# Antibody substitutions against a DUF3861 protein

Our target was a DUF3861 domain-containing protein from Gammaproteobacteria. The modelled site lay near its N-terminus, along a loop and the strands on either side of it.

Here is the target: MPGYRYRIQVEPLSDRHGAPIDKPTLVFETENHDEILKIVEYLQNREDIDFGKDKTAAFAVGLKLFSETMMEHRKHPLFAPLRDAFKEFMINLKKGAPAKDKAKPADE

And here is the starting antibody Fv: VH: QITLKESGPTLVKPTQTLTLTCTVSGFSLTYLNVHWIRQPPGKALEWLGVIRSLGETIYNAAFMSRLTITKDNSKNQVVLTMNNMDPVDTATYYCARIHYDINGFAYWGQGTLVTVSS VL: DIQMTQSPSSLSASVGDRVTITCKASQDISDYLAWYQQKPGKAPKLLIYDATNLATGVPDRFSGSGYGTDFTFTISSLQPEDIATYFCQQRGSGPLTFGQGTKLEIK

This is the structural model for those sequences.
């Protein structure tokens, strides 16, 4: 079953000292089994995830891009030490899923 | 081969609007930023602004009230528009690009002298 | 805006001389400084980036040093083709700003 297609762009803005950086934008396309933007929205609305709006988006996008590669390459030895830890991490992340954060009625 | 070339009028009357076009070759505006820099005769270079790969513009505050930078990625063109020209705006206008491995302006257009005079 | 004060404003030297030009920034810019050579009617040519690094294809008689606010550009042995105006430029903060230049002439 085809996944959702995304274009990811990483535009350099400044170095670690705040000086402007003028390097090429990285652009690549990827496919994911999940609606990444929906996951970003859900995690940003979690009261127990207090990383801030942008850091939560970065966390969610990073998680989905990484996990898709890991799922596509399950047998690659690079991931062997991570498999059990990642399963436990995902279980812990899902335990905090908000039950009270229902979507608002459409178009209020 | 990376090139930049400025084109547009060389004589502008006071109060008129200047429009200059930078045509680039050998790289893509989709991925890389282009700067506008000017040099009044016998004086220091002045940075005017930059248009970034995704379209954000950043202007020198001294000019931002009358400066607009736009681009068309498919035409390889970056356009400088400066309103209300004054004789003090007489300068050679350059478009320039920073080298991706070197933190300096390694690529410059030849420049175009714009004279603002009655 | 960061002011770049360059000295001297003009300099006359003989072929083979060691030439030194300084740039002072009005605030700390770390090593975010470049040096350019400009000949009449031409665009600037990048010589030094990040205060000390020689740009590709630039002869090793050119060098740069400094950190923070005080920067030095050196030509170890002046050649006839080095007649030009030399500029520093900062990229540390605010709008990019340039020194007014040092006009270098041969005696």
């Amino acid at each position: 079953m085809p996944g959702y297609r995304y274009r990811i762009q990483v535009e350099p803005l400044s170095d670690r000292h705040g000086a402007p950086i003028d390097k090429p934008t990285l652009v690549f396309e990827t496919e994911n089994h999940d609606e990444i933007l929906k996951i970003v929205e859900y995690l940003q609305n979690r009261e127990d995830i207090d990383f801030g709006k942008d850091k939560t988006a970065a966390f969610a996008v990073g998680l989905k891009l990484f996990s898709e590669t890991m799922m596509e390459h399950r047998k690659h030895p690079l991931f062997a030490p991570l498999r059990d830890a990642f399963k436990e991490f995902m279980i812990n992340l899902k335990k905090g899923a908000p039950a009270k954060d229902k979507a608002k009625p459409a178009d209020e | 081969q990376i090139t930049l070339k400025e084109s547009g009028p060389t004589l502008v009357k006071p109060t008129q609007t200047l429009t200059l076009t930078c045509t680039v070759s050998g790289f893509s505006l989709t991925y890389l930023n282009v700067h506008w820099i000017r040099q009044p005769p016998g004086k220091a270079l002045e940075w005017l602004g930059v248009i970034r790969s995704l379209g954000e513009t950043i202007y020198n505050a001294a000019f931002m009230s009358r400066l607009t930078i736009t681009k068309d990625n498919s035409k390889n063109q970056v356009v400088l528009t400066m309103n209300n020209m004054d004789p003090v705006d007489t300068a050679t206008y350059y478009c320039a690009r920073i080298h991706y491995d070197i933190n300096g302006f390694a690529y410059w257009g030849q420049g175009t002298l714009v004279t603002v005079s009655s | 805006d960061i002011q770049m004060t360059q000295s001297p404003s003009s300099l006359s030297a003989s072929v083979g001389d060691r030439v030194t030009i300084t740039c002072k920034a009005s605030q700390d810019i770390s090593d975010y400084l470049a040096w350019y050579q400009q000949k009449p009617g031409k665009a600037p040519k990048l010589l030094i980036y990040d205060a000390t690094n020689l740009a590709t294809g630039v002869p090793d008689r050119f060098s740069g040093s400094g950190y923070g606010t005080d920067f030095t550009f050196t030509i170890s042995s002046l050649q006839p083709e080095d007649i030009a105006t030399y500029f520093c430029q900062q990229r540390g903060s605010g709008p990019l700003t340039f020194g007014q230049g040092t006009k270098l002439e041969i005696k």

We numbered residues sequentially along each chain, without an antibody numbering scheme. Every structure and binding effect was computed, and none was measured.

## Heavy-chain Y100W

We began in CDR-H3, where heavy-chain Tyr100 became tryptophan. The starting antibody could not be placed reliably on the target, so the tyrosine's partners were unknown. Our calculations indicated that Y100W disfavored complex formation. This candidate had no dependable pose either, and we couldn't tell whether the larger ring was crowding anything.

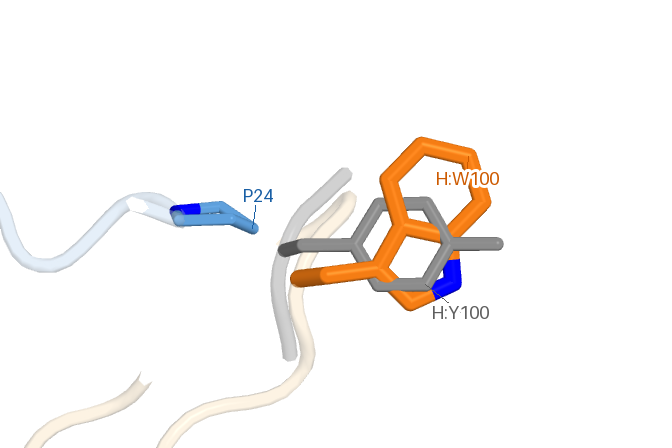
Heavy-chain Y100W is shown with the old side chain in gray, the new one in orange and target Pro24 in blue. Dashes in these pictures mark polar contacts in a single prediction; the discussion ignores those that don't recur across predictions.

## Heavy-chain L54V / light-chain G92N

This candidate shortened heavy-chain Leu54 in CDR-H2 to valine and gave light-chain Gly92 in CDR-L3 an asparagine side chain. Neither original residue had known contacts. For this variant, we'd expect weaker binding than the starting design's. Its placement stayed uncertain, and the two effects could not be separated.

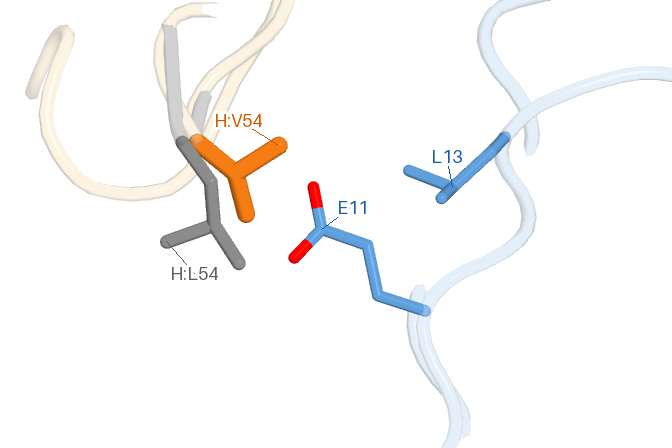
Heavy-chain L54V appears with target Glu11 and Leu13, the old binder overlaid on the new pose.

## Heavy-chain L54T

Here heavy-chain Leu54, its partners still unknown, became the smaller, polar threonine. Introducing L54T decreased the predicted affinity. Lost hydrophobic reach was one possible reason, but we had no trustworthy structure to check it against.

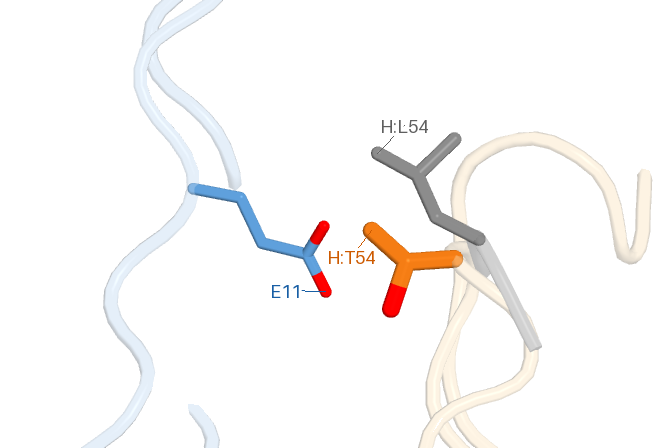
Heavy-chain L54T appears with target Glu11, the old binder overlaid on the new pose.

## Heavy-chain L32G/N33Y

In CDR-H1, heavy-chain Leu32 became glycine and Asn33 became tyrosine, neither having assignable contacts beforehand. Our calculations indicated that the pair disfavored complex formation. Removing one side chain while enlarging its neighbor may have disturbed the loop, though the model was too uncertain to say.

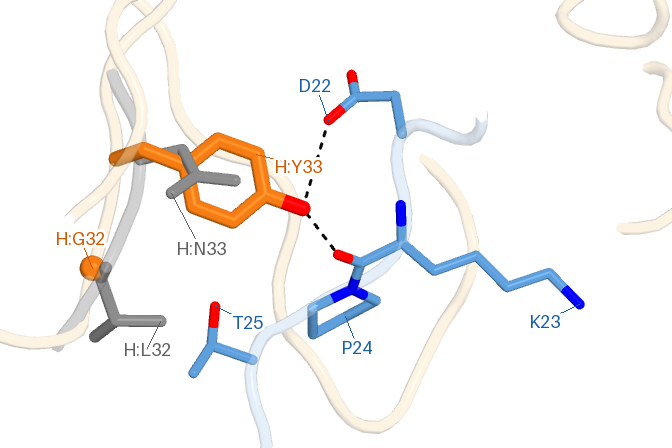
Heavy-chain L32G/N33Y appears with target Asp22 through Thr25, the old binder overlaid on the new pose.

## Heavy-chain R52I

Heavy-chain Arg52 in CDR-H2, with no established partner, became isoleucine. For the R52I variant, we'd expect binding to be weaker than the starting design's. No convincing pose emerged, so we could only speculate that a site rich in acidic residues preferred the positive charge.

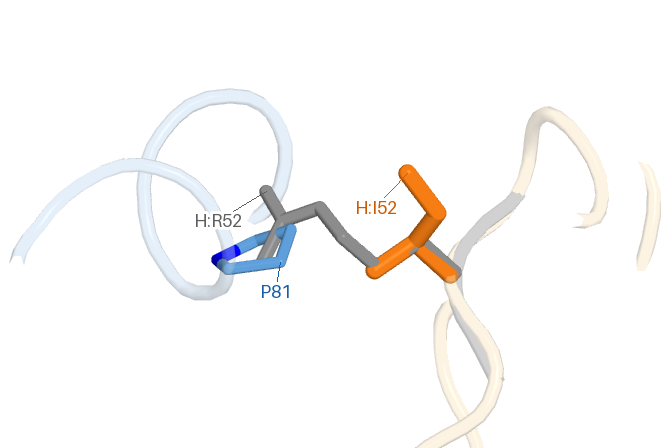
Heavy-chain R52I appears with target Pro81, the old binder overlaid on the new pose.

## Heavy-chain S53G / light-chain R91Y

Next, heavy-chain Ser53 in CDR-H2 became glycine, and light-chain Arg91 in CDR-L3 became tyrosine. We couldn't say what either had touched. Introducing both lowered the computed affinity. A hydroxyl and a charge had gone together, and the unresolved interface didn't tell us which mattered.

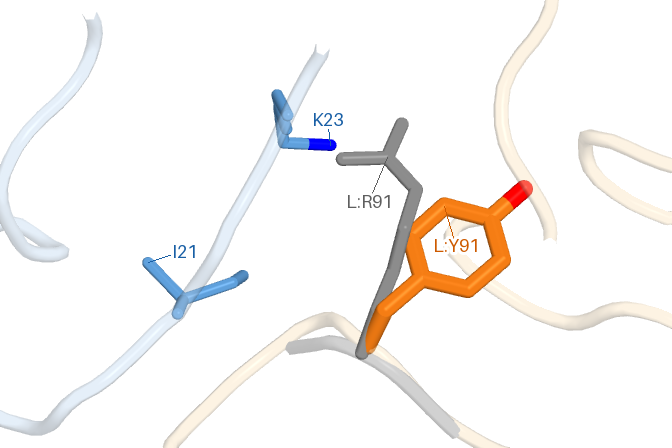
Light-chain R91Y appears with target Ile21 and Lys23, the old binder overlaid on the new pose.

## Heavy-chain L54F

We returned to heavy-chain Leu54, still without defined contacts, this time with phenylalanine. Our calculations indicated that L54F disfavored complex formation, again with no reliable placement. Since the valine and threonine candidates had also fallen behind, leucine's particular size and shape may have suited this position.

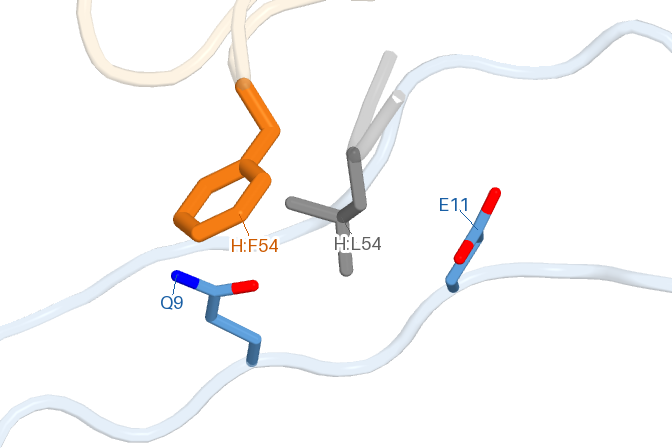
Heavy-chain L54F is shown with target Gln9 and Glu11.

## Heavy-chain N33R/Y100T

This candidate put a long, charged arginine at heavy-chain Asn33 and a small threonine at heavy-chain Tyr100, whose contacts were both undetermined. For this variant, we'd expect weaker binding than the starting design's. Its geometry was too doubtful to explain the loss.

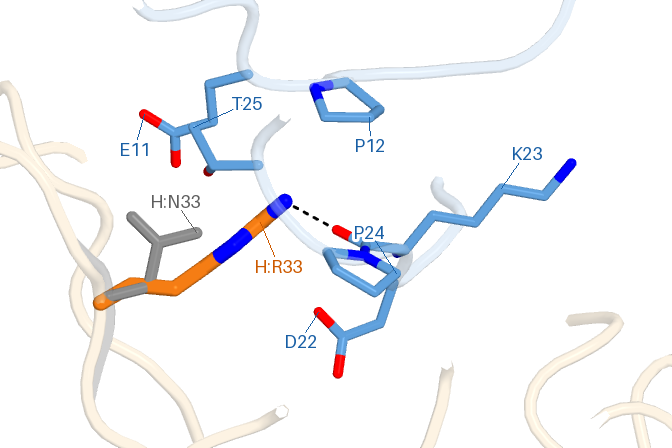
Heavy-chain N33R appears with target Glu11, Pro12 and Asp22 through Thr25, the old binder overlaid on the new pose.

## Heavy-chain I98K

At the base of CDR-H3, heavy-chain Ile98, also without known partners, became lysine. Introducing I98K decreased the modelled affinity. A charge can be costly where a hydrophobic side chain once sat, but without a settled pose that remained a guess. The starting antibody was still the best design so far.

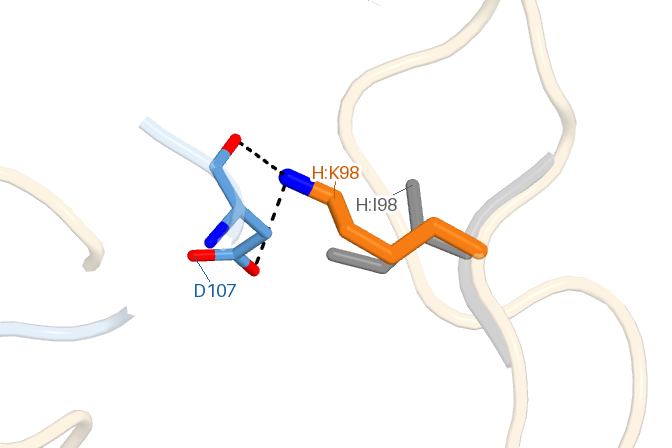
Heavy-chain I98K appears with target Asp107, the old binder overlaid on the new pose.

## Heavy-chain S53H

Heavy-chain Ser53, whose contacts we couldn't assign, traded its hydroxyl for a histidine ring. Our calculations indicated that S53H disfavored complex formation. The antibody's position remained ambiguous, so contacts offered no explanation.

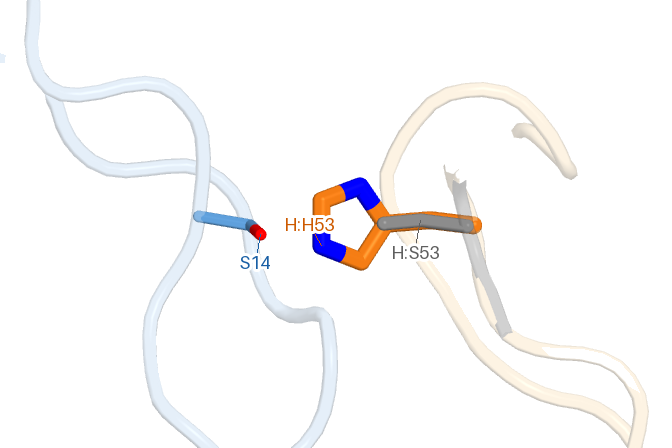
Heavy-chain S53H appears with target Ser14, the old binder overlaid on the new pose.

## Heavy-chain Y100P / light-chain S30R

Heavy-chain Tyr100 became proline, while light-chain Ser30 in CDR-L1 became arginine. Neither original residue had established contacts. For this variant, we'd expect stronger binding than the starting design's, and both substitutions were carried forward.

Now we had a pose we could read. Heavy-chain Pro100 rested against target Pro24, and its backbone hydrogen-bonded to target Lys23. Light-chain Arg30 lay against target His17 and hydrogen-bonded to it. Proline may have stiffened CDR-H3, and arginine may have spanned a gap that serine couldn't, but this candidate alone couldn't divide the credit.

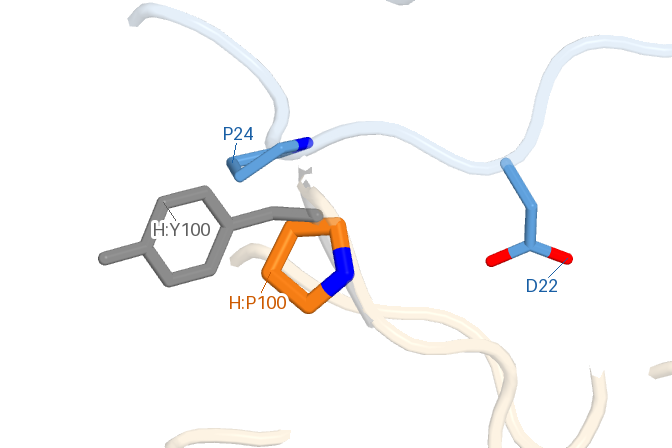
Heavy-chain Y100P is shown with target Asp22 and Pro24.

## Heavy-chain Y31R

In CDR-H1, arginine replaced heavy-chain Tyr31, which had leaned on target Val27 and shared a backbone-to-backbone hydrogen bond with target Thr25. Introducing Y31R increased the predicted affinity, making this the best design so far.

The arginine kept that backbone bond, gave up the Val27 contact and added a hydrogen bond to the backbone of Thr25. A long, flexible donor apparently served this part of the target better than an aromatic ring.

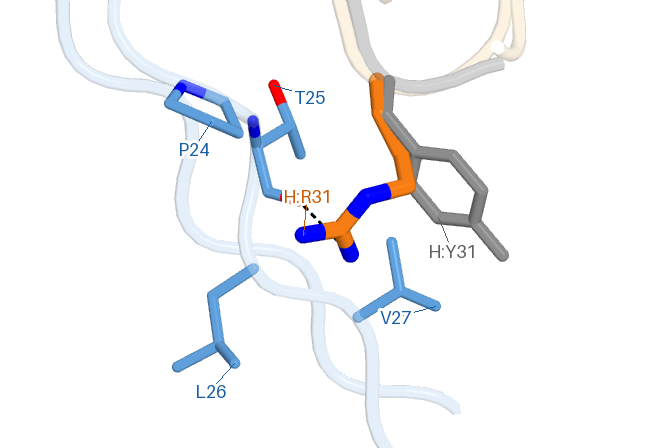
Heavy-chain Y31R is shown with target Pro24, Thr25, Leu26 and Val27.

## Heavy-chain P100Y

This candidate restored tyrosine in place of heavy-chain Pro100, which had touched target Pro24 and bonded through its backbone to target Lys23. Our calculations indicated that P100Y was roughly neutral toward complex formation, so proline stayed.

Tyrosine still met Pro24, although the bond to Lys23 was gone. Either ring seemed adequate here. That suggested light-chain S30R had supplied much of the earlier pair's gain, with the caveat that heavy-chain Arg31 was now present too.

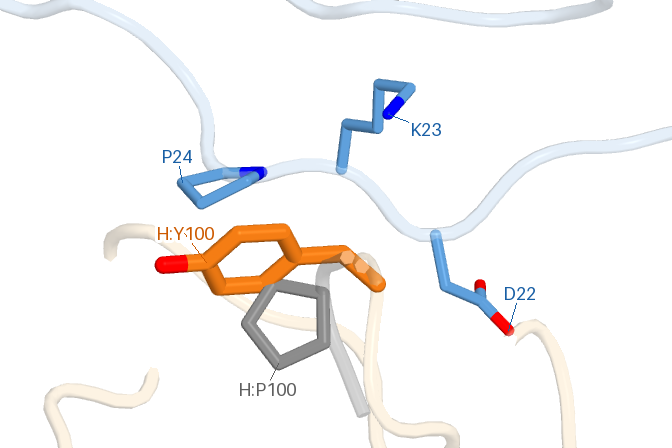
Heavy-chain P100Y is shown with target Asp22, Lys23 and Pro24.

## Heavy-chain N33E/N103Q

Heavy-chain Asn33 became glutamate, and heavy-chain Asn103 in CDR-H3 became glutamine. Asn33 had sat against target Asp22 and hydrogen-bonded to it, while Asn103 had no consistent partner. For this variant, we'd expect binding to be far weaker than that of the best design so far.

The antibody could no longer be placed reliably. Glutamate was the natural suspect, since it replaced a hydrogen-bond donor with a negative charge beside an aspartate, though it was never tested alone.

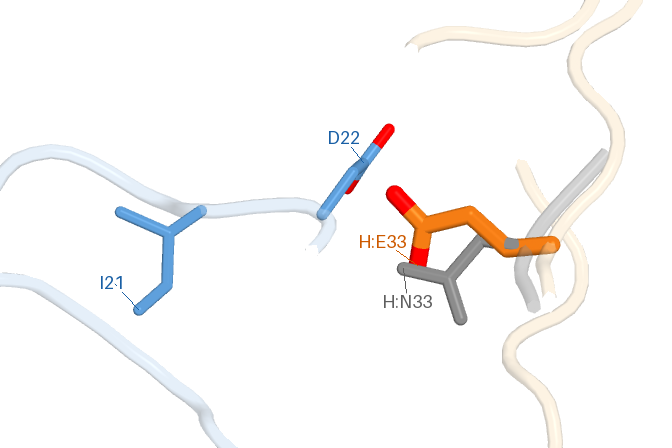
Heavy-chain N33E appears with target Ile21 and Asp22, the variant overlaid on the earlier design's pose.

## Heavy-chain I98F / light-chain R30D

Phenylalanine replaced heavy-chain Ile98, which had pressed against target Asp22, and aspartate replaced light-chain Arg30, the partner of target His17. Introducing the pair sharply decreased the predicted affinity.

Phe98 still touched Asp22, but Asp30 made no lasting contact with the target. Losing the His17 interaction was a plausible cause, as the short acid lacked both arginine's reach and its donors. The bulkier ring may also have contributed.

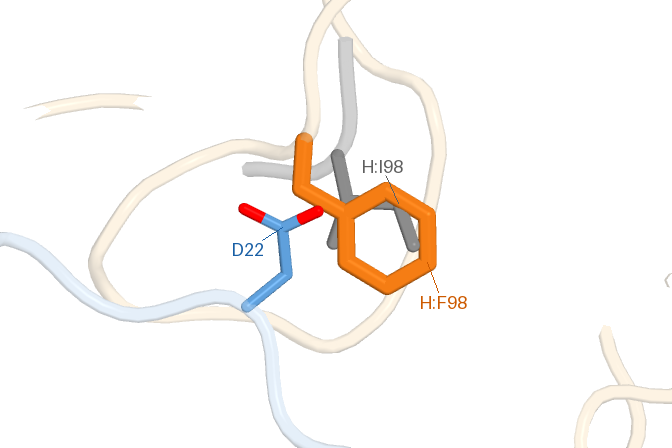
Heavy-chain I98F is shown with target Asp22.

## Heavy-chain S53Q / light-chain Y32A

Heavy-chain Ser53, which had hydrogen-bonded to target Thr25, became glutamine. Light-chain Tyr32 in CDR-L1, which had hydrogen-bonded to target Asp15 and rested on target Ala19, became alanine. Our calculations indicated that the pair strongly disfavored complex formation.

No dependable pose survived. Alanine could supply neither tyrosine's hydroxyl nor its ring, and glutamine may have been too long for serine's place. Either change, or both, could have caused the loss.

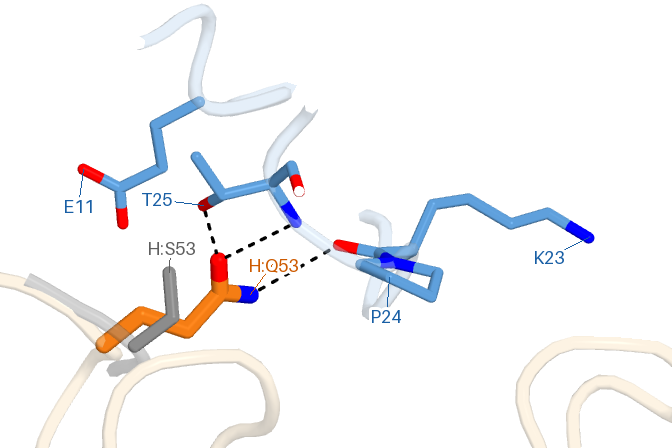
Heavy-chain S53Q is shown with target Glu11, Lys23, Pro24 and Thr25.

## Heavy-chain N103Q / light-chain G94Y

Heavy-chain Asn103 again became glutamine, this time with tyrosine replacing light-chain Gly94 in CDR-L3. Neither original residue had engaged the target consistently. For this variant, we'd expect stronger binding than that of the best design so far, and both substitutions were kept.

Gln103 lay against target Ile21 and Asp22 and hydrogen-bonded to the latter's backbone, while Tyr94 settled on target Pro20. Elsewhere, heavy-chain Leu32 and Pro100 gained packing against target Lys23, and heavy-chain Ser53 gained a hydrogen bond to target Glu11. The larger side chains probably filled unused space, though we couldn't credit either alone. Glutamine's fit here also strengthened our suspicion of N33E in the earlier pair.

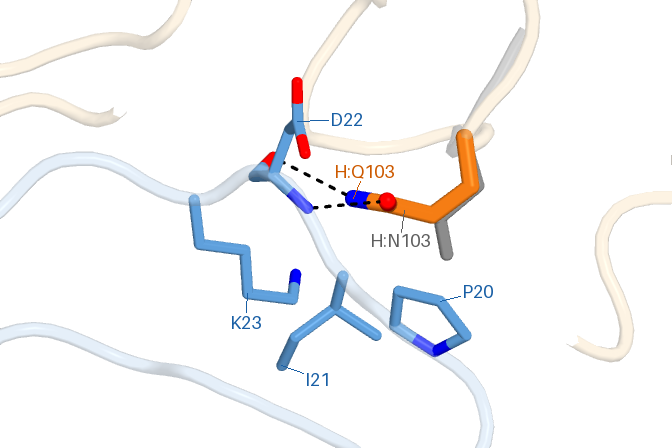
Heavy-chain N103Q is shown with target Pro20, Ile21, Asp22 and Lys23.

## Heavy-chain Y31R/Y100P/N103Q with light-chain S30R/G94Y

That candidate was the best overall, with a confidently modelled interface and far better predicted binding than the start.

Here is its sequence: VH: QITLKESGPTLVKPTQTLTLTCTVSGFSLTRLNVHWIRQPPGKALEWLGVIRSLGETIYNAAFMSRLTITKDNSKNQVVLTMNNMDPVDTATYYCARIHPDIQGFAYWGQGTLVTVSS VL: DIQMTQSPSSLSASVGDRVTITCKASQDIRDYLAWYQQKPGKAPKLLIYDATNLATGVPDRFSGSGYGTDFTFTISSLQPEDIATYFCQQRGSYPLTFGQGTKLEIK

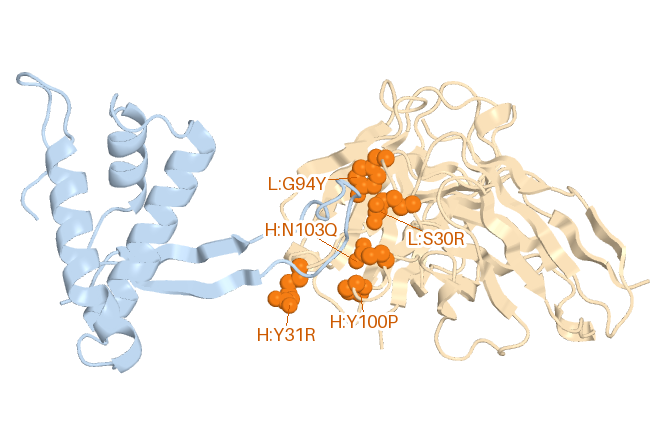
The whole final complex is shown with the target in pale blue, the binder in pale orange and the side chains that differ from the start as orange spheres.

So what did this target want? The predictions favored hydrogen-bond donors along its loop, supported by close packing. Target Asp22 was central, receiving hydrogen bonds from heavy-chain Asn33 and His35, while heavy-chain Ile98 lay against it and Gln103 reached its backbone.

Toward the strands, the models favored arginine at heavy-chain 31 for the backbone of target Thr25, and at heavy-chain 52 for a salt bridge to target Glu11 and contacts with Pro12 and Leu13. Small, polar heavy-chain Ser53 linked target Glu11 and Thr25, and heavy-chain Leu54 covered target Gln9 and Glu11. Either proline or tyrosine at heavy-chain 100 could meet target Pro24. From the light chain, the predictions favored a long donor at 30 for target His17, with tyrosines at 32 for target Asp15 and Ala19 and at 94 for target Pro20.

The single substitutions argued against isoleucine at heavy-chain 52, histidine at 53, threonine or phenylalanine at 54, lysine at 98 and tryptophan at 100. The largest predicted losses came from pairs, so their lessons were less certain: avoid an acid facing target Asp22, and keep the light-chain side chains that reach target Asp15 and His17.